Mutating a helical minibinder against cysteine dioxygenase

A lone phenylalanine stood out among the leucines, isoleucines and valines that lined the strands of the binding site. The target was cysteine dioxygenase from Variovorax sp., possibly a single domain of it, and the binder was a 77-residue minibinder with four helices. Every structure and binding effect described here was inferred by computation, and none was observed.

Target sequence: MTTADIERMNERFAKLHLGVGKFAITLHHFTGPDVGDPHDHPYPFTTTILAGGYVEEVWRRGKDGWSSRLVHREVGSSHRVGASSIHRIVALPQGECVTSVVWHAEGARRREPRFYRLRRGVMQSRRWDEPRFRKMPPRP

Starting binder sequence: MSREREAEVLARIAAGAESDEAQKPEDVEVALRKIDRFLARADRDPRLTPETAAREFIRLLVDRNLILVLRYHMEQA

Each mutant was built on, and compared with, the best design so far, called the template. All mutations were in the binder.

The first mutant combined I58V, R71H and M74F. I58 in helix 3 had rested on target T48. In helix 4, R71 had formed a salt bridge with target E96 and lain against H29 and V98, while M74 touched target L16, L27 and H29 and hydrogen-bonded through its backbone to R8. The mutant scored below the template. V58 still reached T48, but H71 kept only a hydrogen bond to E96, and F74 gained A14 while losing the R8 bond. The weakened polar contacts may have mattered, though no mutation was isolated.

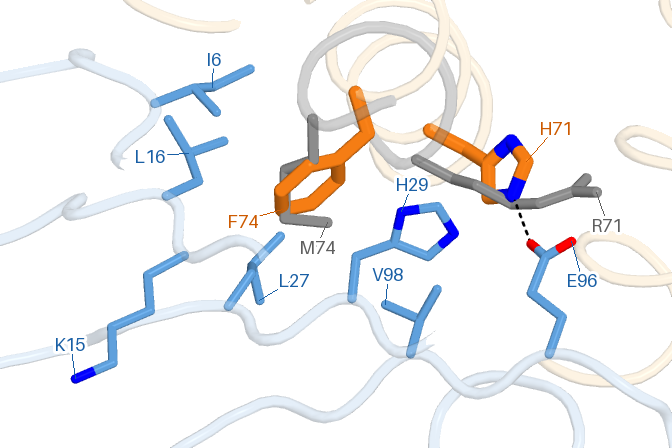
M74F and R71H near target L16, L27, H29 and E96, with old side chains gray, new ones orange and target residues blue. Here and below, any dashes link polar atoms that lie close in one sampled model; the text goes by what most predictions agree on, which may be fewer bonds.

R71F replaced the arginine paired with target E96 by an aromatic ring. By the model, this mutant was far less likely to bind. F71 still lay on target H29 and V98, but the salt bridge was gone and binder M74 slipped off L27 and H29. Packing apparently could not substitute for the positive charge.

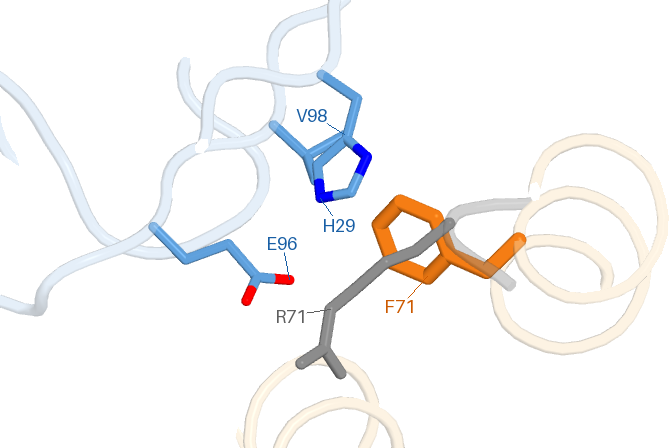
R71F beside target H29, E96 and V98.

L39Q, D45A and L48K came together. L39 in helix 2 had grazed target L18, G19 and I25; in the following loop, the D45 backbone had bonded to target K22 and L48 had leaned on F23. The result fell far below the template, and the model could not place it reliably. Putting polar side chains beside greasy target residues was a plausible cause.

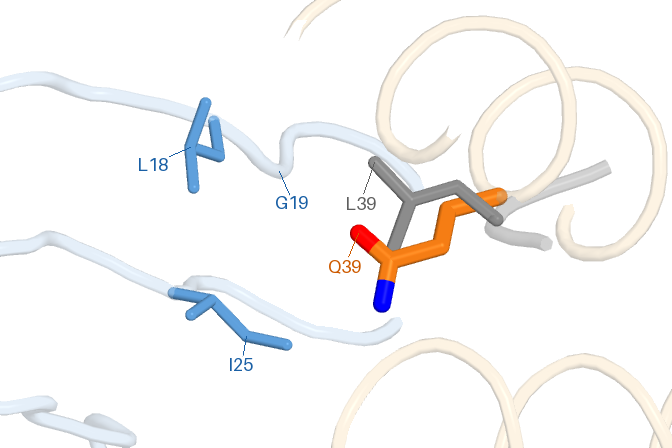
L39Q overlaid on the template's pose, near target L18, G19 and I25.

F57I changed the helix 3 ring that spanned target L18, I25 and L27. Predicted binding became much less likely, and no dependable complex emerged. Isoleucine is also hydrophobic, so the loss probably lay in the reach and flat shape of the ring.

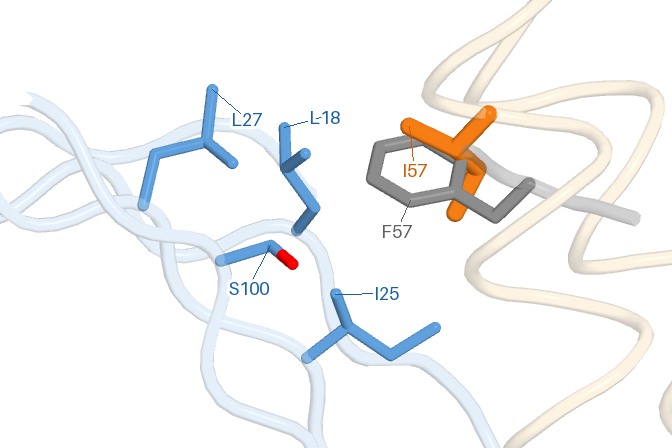
F57I among target L18, I25, L27 and S100.

E75L removed a helix 4 charge that had lain against target H29. It scored level with the template, which was kept. L75 touched the same histidine, and small contact changes elsewhere had no net effect, suggesting that the charge was dispensable.

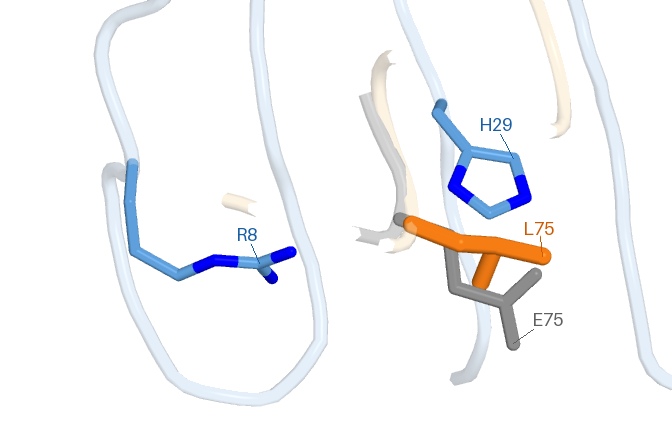
E75L near target R8 and H29.

The next mutant carried P50M, F57Q and H73F. P50 in helix 3 had brushed target F23 and V102, F57 had covered L18, I25 and L27, and H73 in helix 4 had met I6 and L16. It scored far below the template, with its position on the target uncertain. A polar amide on the hydrophobic patch fitted the earlier loss at position 57, although the other mutations could have contributed.

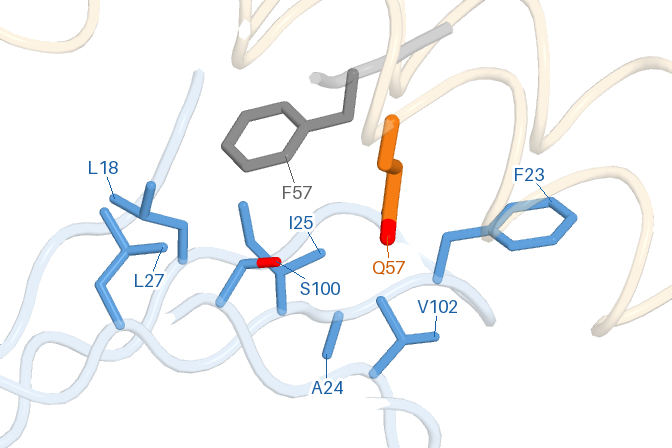
F57Q near target L18, F23, I25 and L27.

D36N neutralized a helix 2 aspartate that touched target M1 and T2 and hydrogen-bonded to the T2 backbone. The model judged it less likely to bind. N36 only skimmed T2 and L18, and binder R71 lost some packing on H29 and E96. The amide may have been a poorer partner for that backbone than the carboxylate.

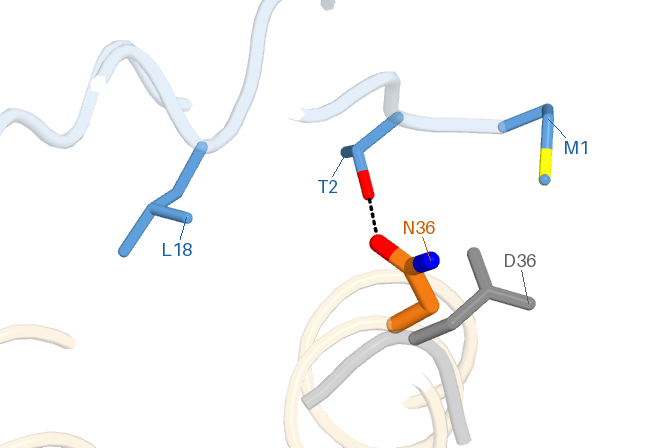
D36N beside target M1, T2 and L18.

L32I, D43N and L70Q were tried jointly. In helix 2, L32 had lightly touched target T2, A4 and L18, and D43 had hydrogen-bonded to the K22 backbone; L70 in helix 4 had sat on target L27. The score dropped far below the template's, and no trustworthy arrangement was found. Either a disturbed hydrogen bond or a polar group against L27 could have been responsible.

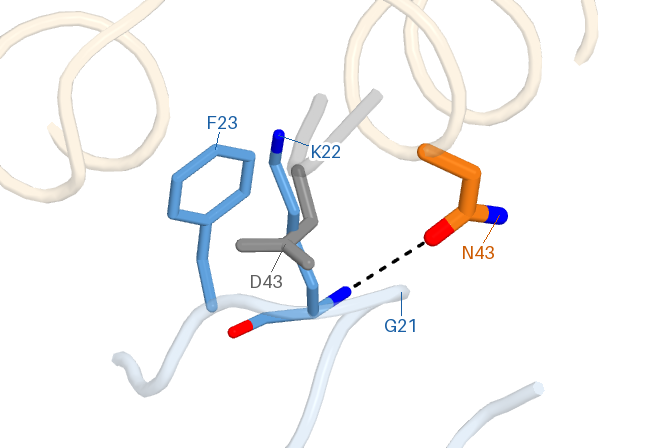
D43N beside target G21, K22 and F23.

P46S, E51V and F57L followed. Loop residue P46 had been in slight contact with target K22, E51 in helix 3 had paired with target R80 and touched H104, and F57 had lain across L18, I25 and L27. This mutant was much less likely to bind, by the model. S46 made no lasting contact, V51 gave up the salt bridge and L57 missed L27. A smaller side chain at 57 was again suspect, but so was the lost charge pair.

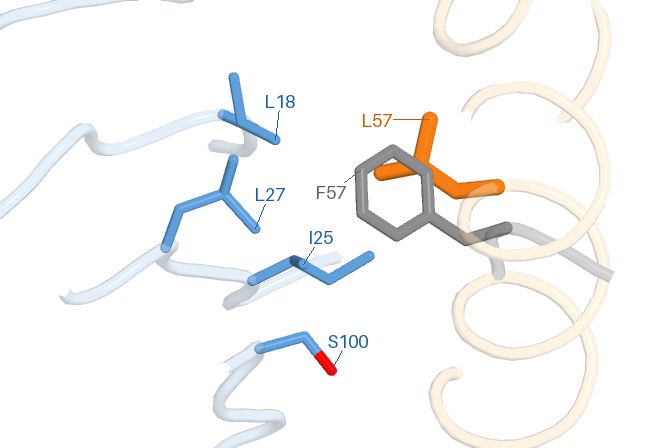
F57L among target L18, I25, L27 and S100.

Another mutant joined D43P, A53L and R71N. D43 had bonded to the target K22 backbone, A53 in helix 3 had touched F23, and R71 had paired with E96. It landed far below the template, without a credible docked structure. Proline can distort a helix and asparagine cannot form a salt bridge, so the result said little about A53L itself.

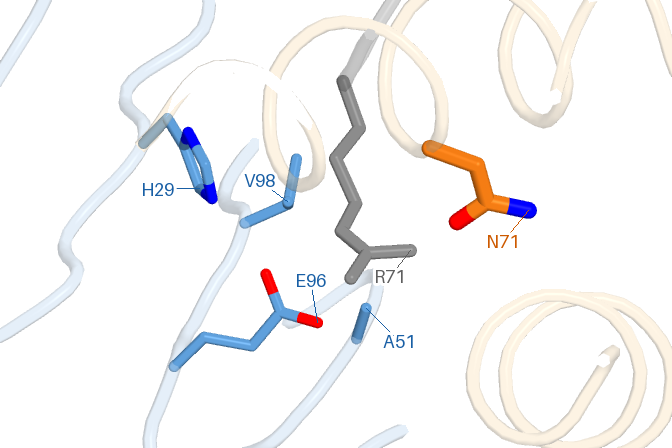
R71N overlaid on the template's pose, near target H29, E96 and V98.

L32F, L70R and M74P altered a light contact with target T2, A4 and L18, and the helix 4 packing on L16, L27 and H29. Binding was predicted to be far less likely, and the placement was unreliable. A charge against L27 and a proline within the helix were both plausible liabilities.

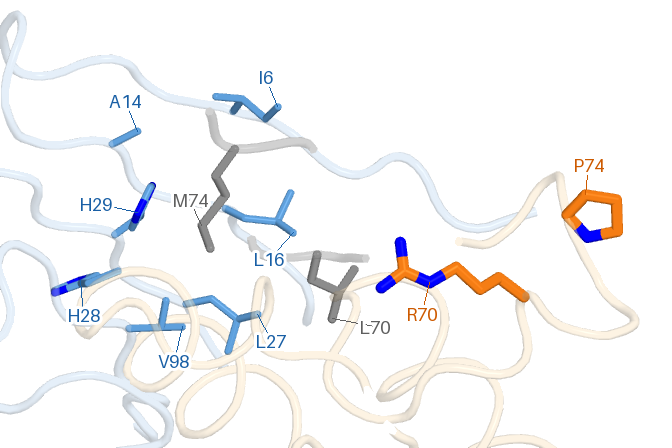
M74P and L70R overlaid on the template's pose, near target L16, L27 and H29.

A53R put a long, charged side chain where alanine had touched target F23. The mutant scored far below the template and could not be docked with confidence. This hydrophobic spot probably offered nothing to compensate for burying a charge.

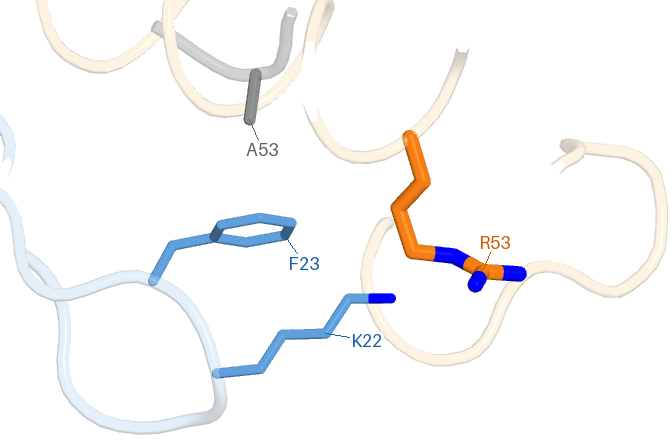
A53R overlaid on the template's pose, beside target K22 and F23.

A53L, now alone, enlarged the same alanine on target F23. It scored above the template and replaced it. L53 reached both F23 and I25, and binder A54 picked up target T46. There seemed to be room for a larger side chain here, provided it was nonpolar.

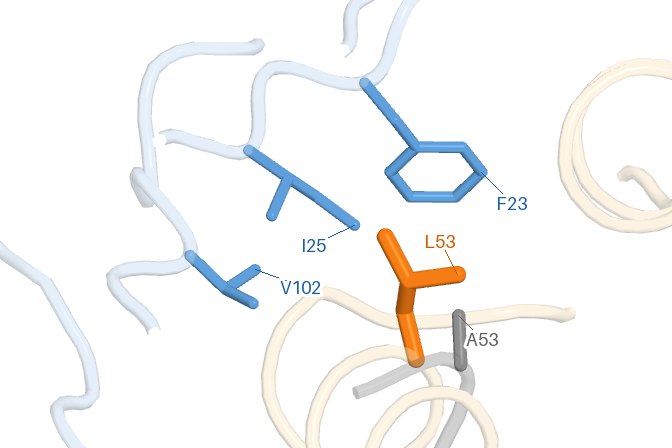
A53L near target F23, I25 and V102.

A54F placed a ring at the neighboring helix 3 position, where alanine touched target T46 and V102. By the model, the mutant was far less likely to bind than the new template, and no convincing complex formed. The ring may have been hard to accommodate in this particular sequence.

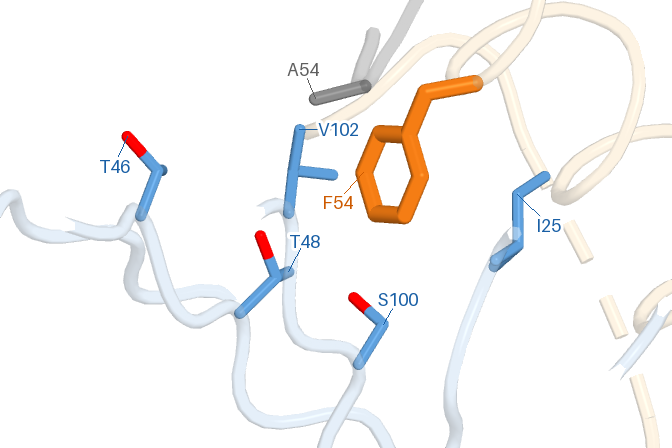
A54F near target T46, T48 and V102.

E6D, D36E and L48H were then added to the A53L template. E6 in helix 1 had made no persistent contact, D36 had touched target M1 and T2, and L48 had touched F23. The score was essentially unchanged, and the mutations were not kept. D6 stayed clear of the target, E36 lost hold of M1 and T2, and H48 remained on F23. The contact with the start of the target chain thus appeared expendable here.

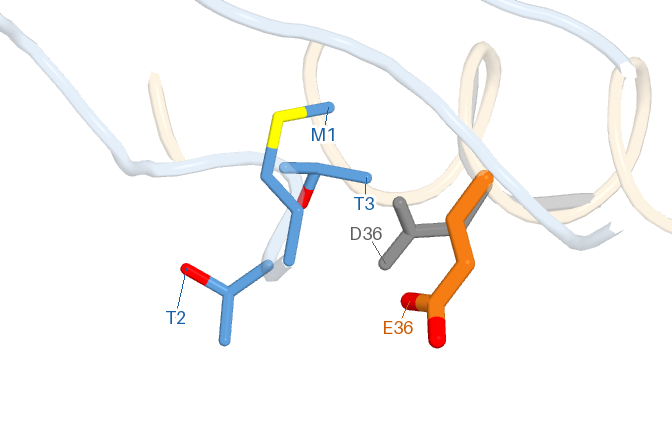
D36E near target M1, T2 and T3.

D36E and A54F were also combined with A40E. D36 had lain on target M1 and T2, A54 on T46 and V102, and A40 in helix 2 had had no regular partner. The model rated this mutant more likely to bind, and it became the template. E36 grazed target T2 and V20, E40 packed against V20, and F54 covered T46, S78 and V102. Elsewhere, binder A14, L32 and L39 gained target V75, L16 and G19, respectively, while binder D45, F57 and H73 lost K22, L27 and L16. A shift in seating may have made room for the ring, but the contacts did not settle why it was tolerated now, and the gain belonged to the combination.

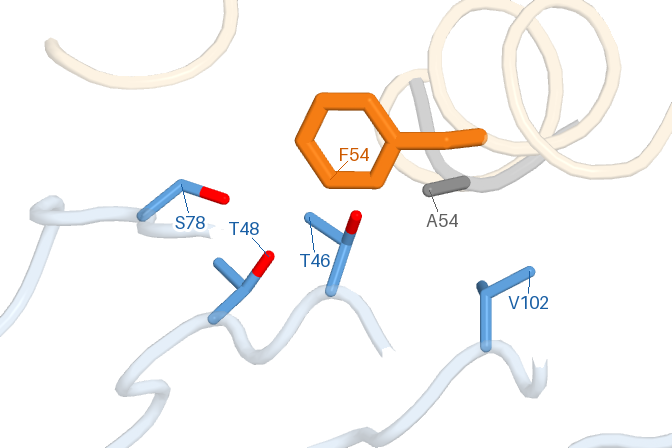
A54F among target T46, T48, S78 and V102.

R59E reversed a helix 3 charge that had no consistent target contact. It scored about the same as the template and was not carried forward. E59 likewise stayed out of the interface, which probably explained the indifference.

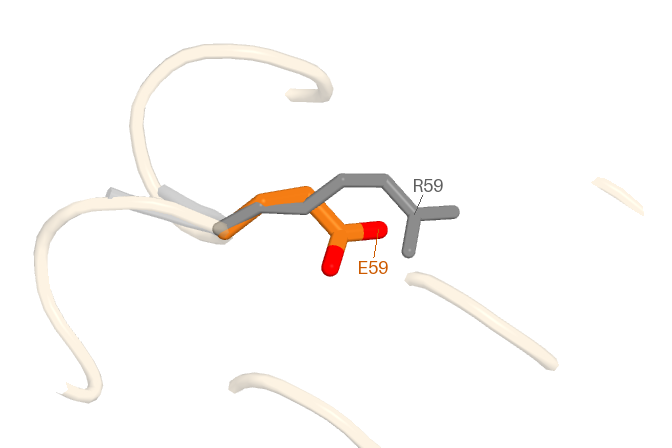
R59E, with no target residue close enough to draw.

The best design overall carried D36E, A40E, A53L and A54F. It scored far above the starting binder, and its interface was predicted with confidence.

Final binder sequence: MSREREAEVLARIAAGAESDEAQKPEDVEVALRKIERFLERADRDPRLTPETLFREFIRLLVDRNLILVLRYHMEQA

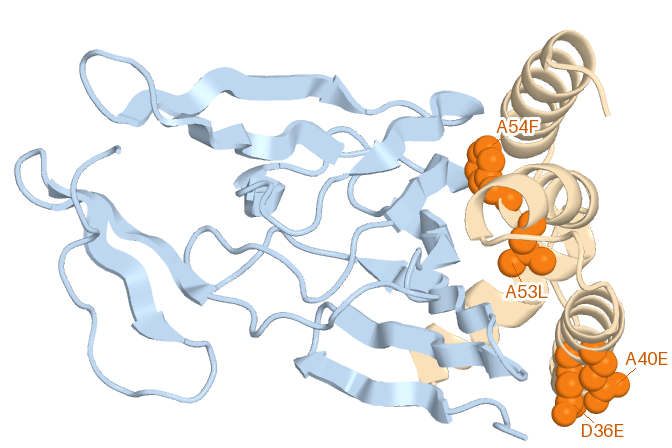
The final complex, with the target pale blue, the binder pale orange and mutated side chains as orange spheres.

For this target, the predictions favored hydrophobic cover of the strands with a few polar anchors. Binder position 57 did best with phenylalanine over target I25, position 53 with leucine against F23, and position 71 with arginine paired to E96. Binder L39 on target L18 and I25, L70 on L27, M74 on L16, L27 and H29, and D43 at the K22 backbone also carried the modelled interface, though they were only mutated in groups. Phenylalanine at 54, over target T46, S78 and V102, was favored only alongside E36 and E40. Positions 59 and 75 tolerated the changes tried. The predictions argued against a smaller side chain at 57, arginine at 53, loss of the charge at 71 and asparagine at 36, and, less directly, against polar groups on the hydrophobic patch or new prolines in the contacting helices.